Engineer: The target is an Fe2OG dioxygenase domain-containing protein: MRPNYLTVDDVLTEEEITAIHEKMSPKLTRGKIGNPKDRWKRRSRVAWIANDEEHADVNEVMEKLCGVLRDVSRRHWKVELPVIEPVQYTHYAIGEWYGWHVDVGESAGPHRIVSASVELDDPKDYCGGGLKFFDHTQPNPPRRKGMMTLFPSMMCHKAKTVWWGKRRSLVMWAGFG

The starting binder is: MKKKEAKELQEQAVAIALELMAELAEAQRRRRSPDSDARSPEFKRKWRELLKLAKKLKKELNR

Analyst: All structures and binding effects here come from computation rather than measurement.

Engineer: What happens if the binder takes glutamine 28 to leucine and aspartate 35 to leucine?

Analyst: Predicted affinity is much lower than the starting design's. Gln28, in the first helix, hydrogen bonds to the backbone of target Glu80; leucine cannot make that bond and only grazes the residue. In the binder's loop, Leu35 loses aspartate's faint contact with target Pro82 and Phe176. Binder Gln10 also loses its bond to the backbone of target Met154. The missing bonds probably matter, though neither swap is isolated.

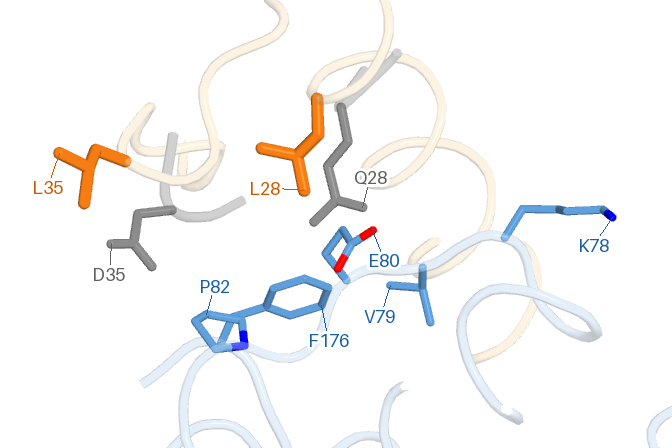
Glutamine 28 to leucine and aspartate 35 to leucine, with old side chains gray, new ones orange, and target residues including Glu80, Pro82 and Phe176 blue. In every panel, a dashed line is a polar contact in that particular model; the text counts only contacts that most of the models share.

Engineer: How about methionine 21 to phenylalanine with serine 40 to asparagine?

Analyst: This variant comes out behind the starting design in the prediction. Met21, in the first helix, nestles against target Trp77, Ile113 and Pro152. Phenylalanine keeps those neighbors and adds target Val114, while binder loop position 40 has no lasting contact either way. The contacts alone don't explain the loss.

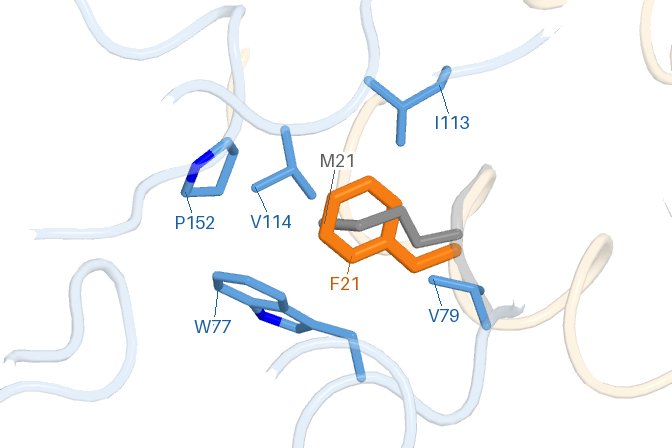
Methionine 21 to phenylalanine, beside target Trp77, Ile113, Val114 and Pro152.

Engineer: And lysine 7 to glutamate?

Analyst: Predicted affinity is higher, making this the current lead. Lys7, early in the first helix, only brushes target Phe134, whereas Glu7 rests against it. Binder Arg39 also gains contact with target Phe176, although binder Gln10 and Pro34 lose contact with target Phe134 and Glu80, respectively. The shorter side chain or reversed charge may help the helix settle.

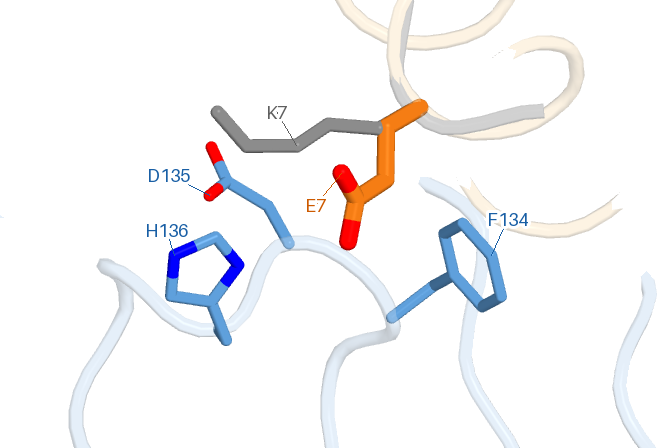
Lysine 7 to glutamate, near target Phe134, Asp135 and His136.

Engineer: With Glu7 in place, what about lysine 3 to glutamine and tryptophan 47 to serine?

Analyst: The pair lowers predicted affinity. Binder Gln3 makes fuller contact with target Phe134 than lysine does. In the second helix, however, Trp47 spreads across target Val104, His111, Arg112 and Ile113, and serine gives all that up for a glancing contact with target Phe176. Removing the broad ring is the likelier cause.

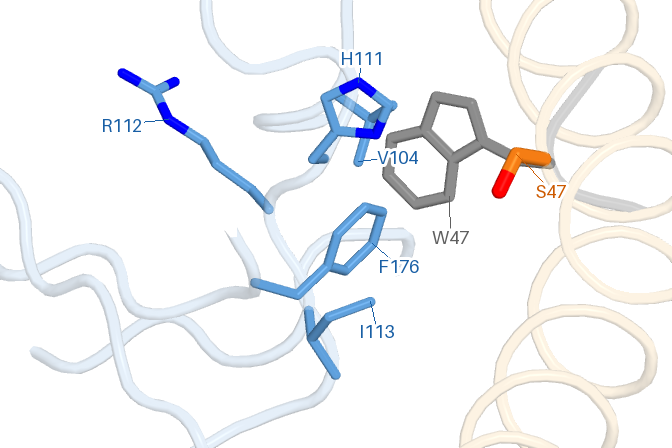
Tryptophan 47 to serine, with target Val104, His111, Arg112, Ile113 and Phe176.

Engineer: What does methionine 21 to phenylalanine do on its own?

Analyst: It falls behind the current lead in the prediction. Again the ring adds target Val114 to methionine's contacts with Trp77, Ile113 and Pro152. With the swap isolated, a reasonable inference is that this hydrophobic patch accommodates a flexible chain better than a rigid ring, even one that touches more.

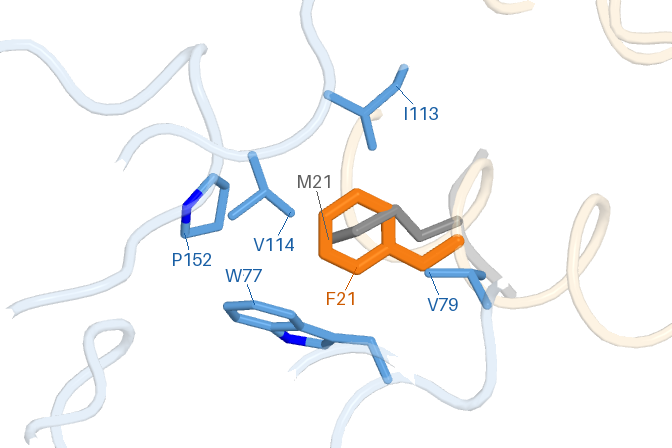
Methionine 21 to phenylalanine, among target Trp77, Val79, Ile113, Val114 and Pro152.

Engineer: How does glutamine 10 to tyrosine fare?

Analyst: Predicted affinity drops. Gln10, in the first helix, hydrogen bonds to the backbone of target Met154 and Cys156 and lies against Met155 and Cys156. Tyrosine touches target Phe134, Met155 and Cys156 but makes neither bond, and binder Val14 loses contact with target Met155. Aromatic contact seems a poor substitute for an amide that can both donate and accept hydrogen bonds.

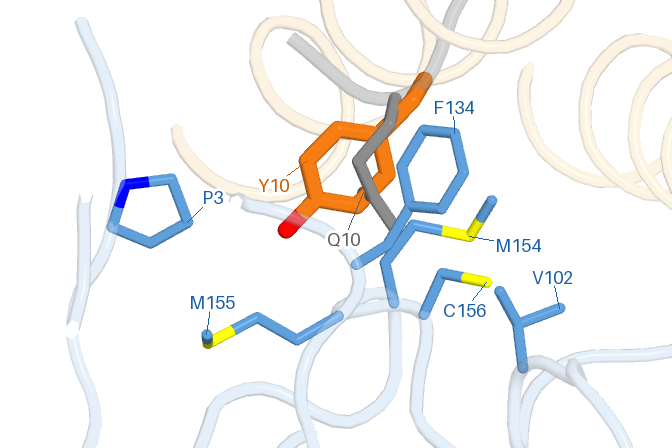
Glutamine 10 to tyrosine, beside target Phe134, Met154, Met155 and Cys156.

Engineer: And glutamine 10 to leucine?

Analyst: That comes out far behind in the prediction. Leucine meets target Phe134 and Cys156, but the backbone bonds and the contact with target Met155 disappear. A new contact between binder Ala54 and target Val104 doesn't compensate. A nonpolar side chain here may cover backbone groups while leaving them without a bonding partner.

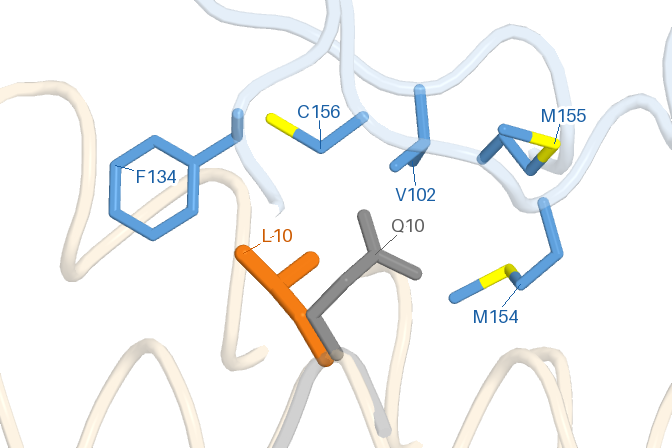
Glutamine 10 to leucine, with target Val102, Phe134, Met154, Met155 and Cys156.

Engineer: What about leucine 50 to isoleucine with leucine 53 to phenylalanine?

Analyst: Predicted affinity is lower. Both sit in the second helix, and their contacts hardly change: position 50 stays against target Met154, and position 53 still just skims it. Elsewhere, binder Glu11 comes near target Asp135, pairing negative charges. Altered side chain shape could matter, but the contacts offer no clear explanation.

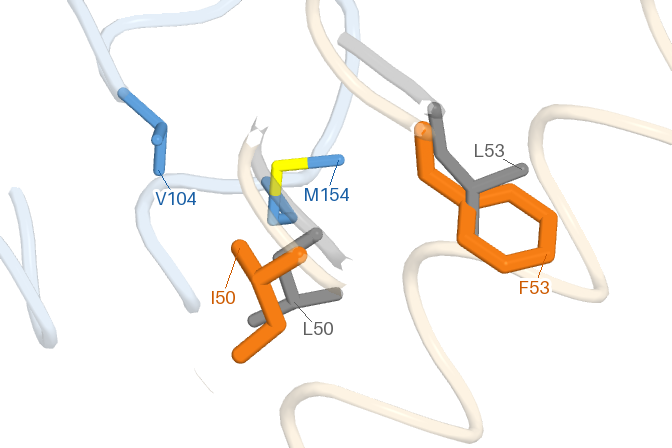
Leucine 50 to isoleucine and leucine 53 to phenylalanine, near target Val104 and Met154.

Engineer: What comes of leucine 20 to glutamine and asparagine 62 to histidine?

Analyst: The variant comes out ahead in the prediction, so both swaps join Glu7 in the current lead. Binder position 20 only grazes target Ile113, before and after. At the end of the second helix, His62 gives up asparagine's hydrogen bond to target Lys41 but lies against both that lysine and target Trp40. Binder Phe43 also gains contact with target Phe176. Histidine's ring may suit the tryptophan, though neither swap can take sole credit.

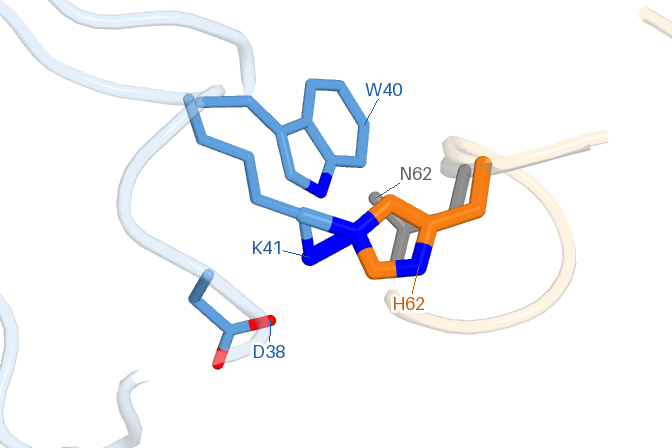
Asparagine 62 to histidine, beside target Asp38, Trp40 and Lys41.

Engineer: From there, what about aspartate 37 to valine and lysine 58 to valine?

Analyst: Predicted affinity falls sharply. In the binder's loop, Val37 loses a faint contact with target Phe176. Lys58, in the second helix, forms a salt bridge with target Asp38 despite the nearby positive charge of target Lys41; valine touches target His101 instead. Binder Gln10 and Arg39 also lose hydrogen bonds to target Met154 and His111, respectively. These polar losses together plausibly explain the drop.

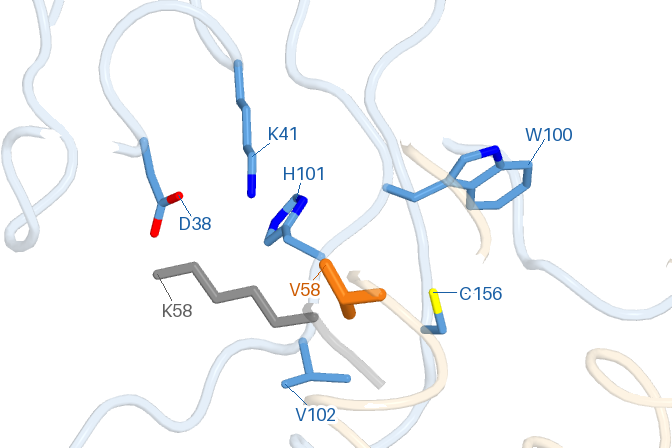
Lysine 58 to valine, with target Asp38, Lys41, Trp100 and His101.

Engineer: And glutamate 11 to aspartate?

Analyst: The prediction is about level, and the current lead stays. Glu11, in the first helix, has no lasting target contact. Aspartate sits near the similarly charged target Asp135, but any repulsion seems too small to matter.

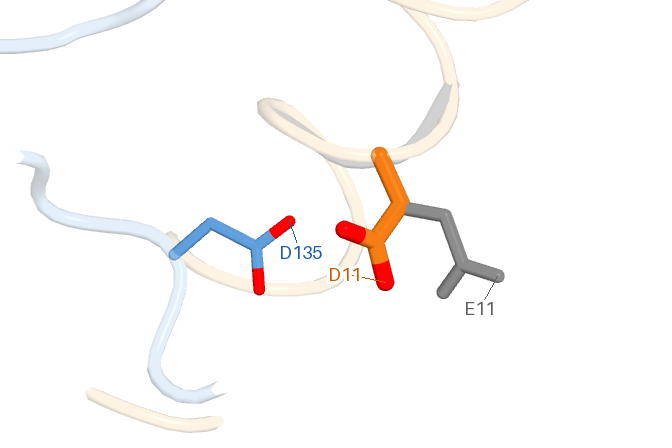
Glutamate 11 to aspartate, near target Asp135.

Engineer: How about aspartate 35 to serine?

Analyst: Predicted affinity is essentially unchanged, so the swap is not kept. Neither residue at this binder loop position engages the target steadily, and binder His62 loses contact with target Trp40 at no evident cost. This tolerance hints that Gln28 is the greater loss in the earlier double leucine variant, although serine is not leucine.

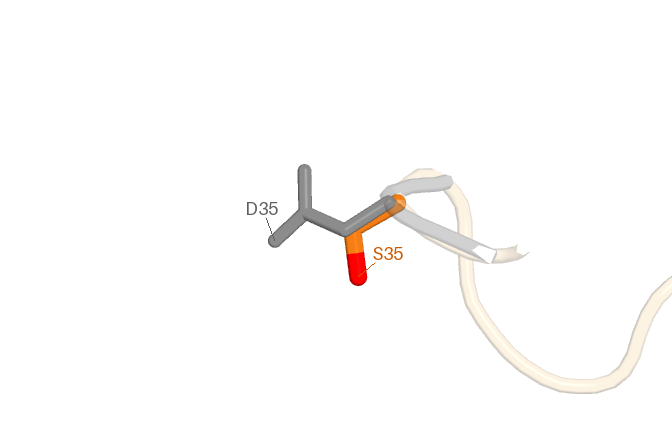
Aspartate 35 to serine, with no target residue close enough to draw.

Engineer: What does lysine 55 to glutamine do?

Analyst: It makes little difference to the prediction, and the current lead keeps Lys55. Neither side chain holds a target contact from this spot in the second helix, so the charge appears dispensable.

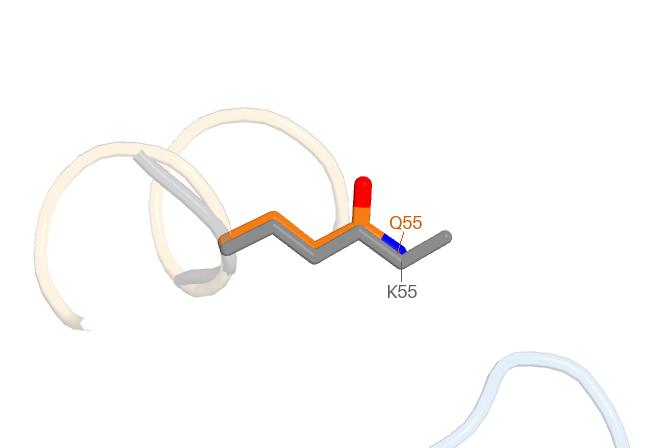
Lysine 55 to glutamine, with no target residue in drawing range.

Engineer: And leucine 51 to glutamine together with leucine 57 to glutamate?

Analyst: This variant lands far behind in the prediction. In the second helix, Gln51 turns a light touch on target Val104 and Gly105 into a hydrogen bond to the Gly105 backbone. But Glu57 loses leucine's contact with target Cys156 and only brushes target Val102. Binder Arg39 also lets go of target His111 and Phe176. Putting a charge at a nonpolar contact may cost more than the new bond returns.

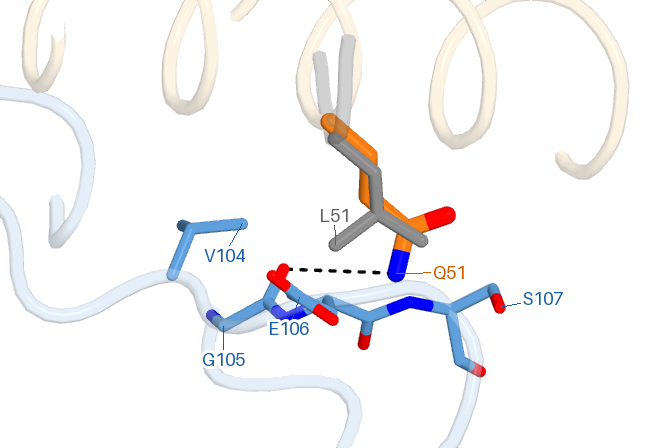
Leucine 51 to glutamine, beside target Val104, Gly105, Glu106 and Ser107.

Engineer: What about glutamine 10 to asparagine?

Analyst: Predicted affinity holds roughly steady, and Gln10 stays in the current lead. The shorter amide keeps the backbone bond and contact with target Cys156, while losing the bond to target Met154 and contact with Phe134 and Met155. Set beside tyrosine and leucine, this suggests that the bond to Cys156 is the position's most valuable feature.

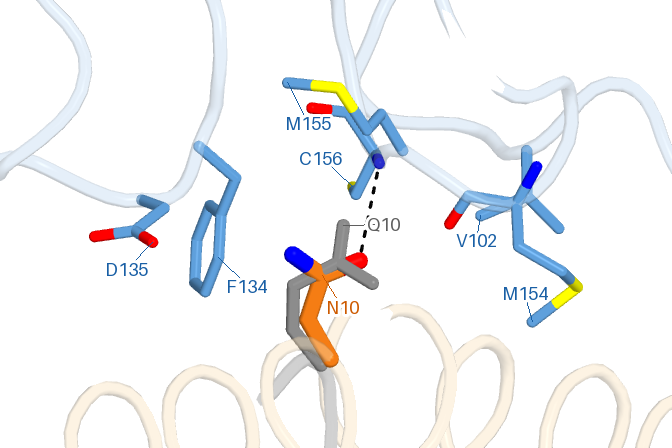
Glutamine 10 to asparagine, with target Phe134, Met154, Met155 and Cys156.

Engineer: How does alanine 13 to proline fare?

Analyst: Predicted affinity is much lower. Proline makes fuller contact with target Met154 than alanine does, but it sits within the first helix and lacks the backbone hydrogen that helical bonding needs. Binder Phe43 loses target Ile113 and Phe176, and binder Lys58 loses its salt bridge. Other contacts form, which would fit a distorted helix shifting the interface.

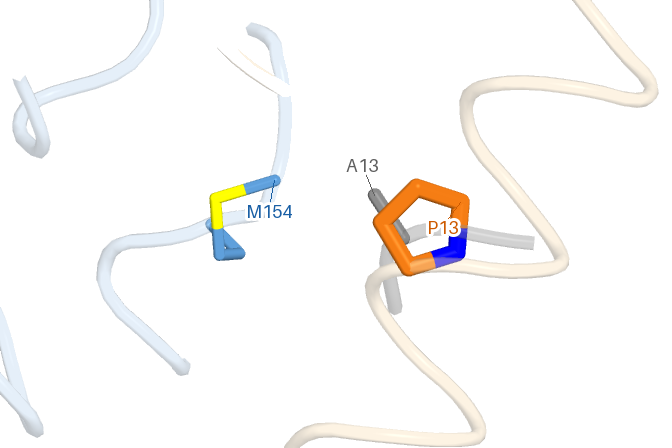
Alanine 13 to proline, next to target Met154.

Engineer: What happens with glutamate 7 to alanine and leucine 51 to valine?

Analyst: The pair roughly ties the current lead in the prediction and is not carried forward. Binder Ala7 retains only a trace of glutamate's contact with target Phe134. Binder Val51 skims target Val104 and Gly105, as leucine does, plus Glu106 and Ser107. Binder Lys58 loses its salt bridge here too, so neither that bridge nor Glu7 looks indispensable, unless the changes offset each other.

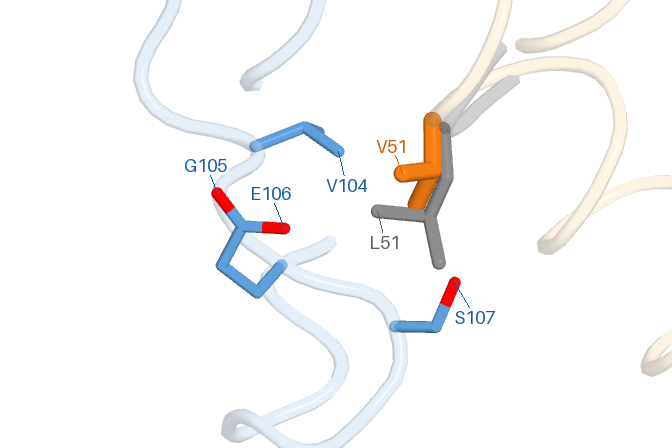
Leucine 51 to valine, near target Val104, Gly105, Glu106 and Ser107.

Engineer: And arginine 39 to alanine?

Analyst: It comes out behind in the prediction. From the binder's loop, Arg39 hydrogen bonds to target His111 and leans on Phe176; alanine reaches neither. Binder Ala38 picks up target Phe176, and binder Glu7 bonds to target His136, without making up the difference. Arginine's length and polar tip probably help anchor the loop.

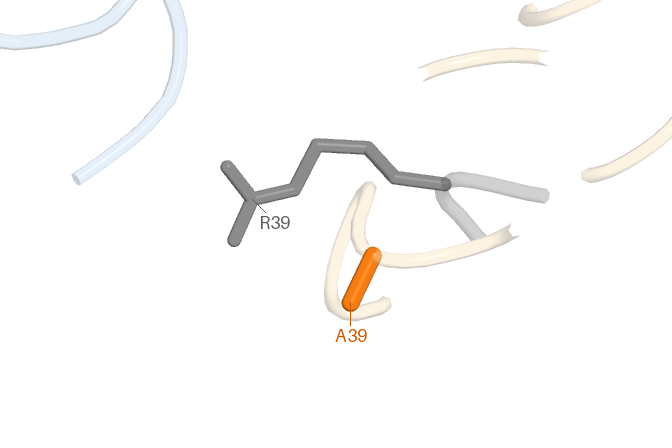
Arginine 39 to alanine, with the old binder laid onto the new pose and no target residue close enough to draw.

Engineer: Which design stands best overall?

Analyst: The one carrying lysine 7 to glutamate, leucine 20 to glutamine and asparagine 62 to histidine. Its predicted affinity is higher than the starting design's, and its interface is modelled with confidence. Its sequence is: MKKKEAEELQEQAVAIALEQMAELAEAQRRRRSPDSDARSPEFKRKWRELLKLAKKLKKELHR

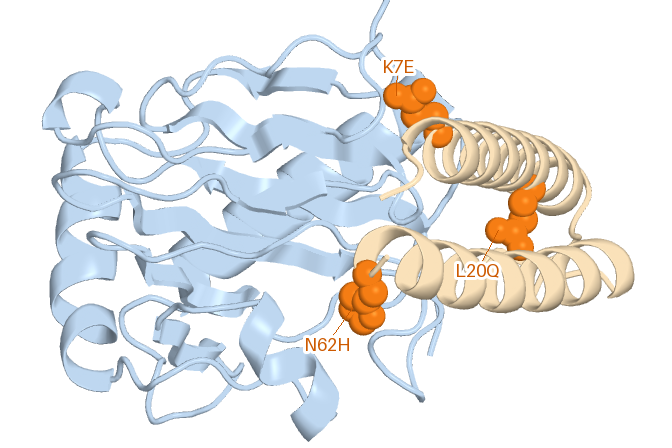
The whole final complex, with the target pale blue, the binder pale orange and side chains that differ from the start as orange spheres.

Engineer: So what does this target want from a binder?

Analyst: The predictions favor hydrophobic contact held in place by specific hydrogen bonds. On the binder's first helix, that means an amide at position 10 for the backbone of target Cys156, flexible methionine at 21 for the target's Trp77 patch, and probably glutamine at 28 for the backbone of target Glu80. In the loop, they favor Arg39 reaching target His111 and Phe176.

On the second helix, where the evidence comes from paired swaps, they lean toward a broad ring at 47, leucines at 50 and 57, lysine at 58 near target Asp38, and histidine at 62 beside target Trp40. Glutamate is preferred to lysine at binder position 7, while positions 11, 35 and 55 tolerate the polar swaps tried. The predictions disfavor proline within the first helix, phenylalanine at 21, and trading backbone hydrogen bonds for hydrophobic bulk.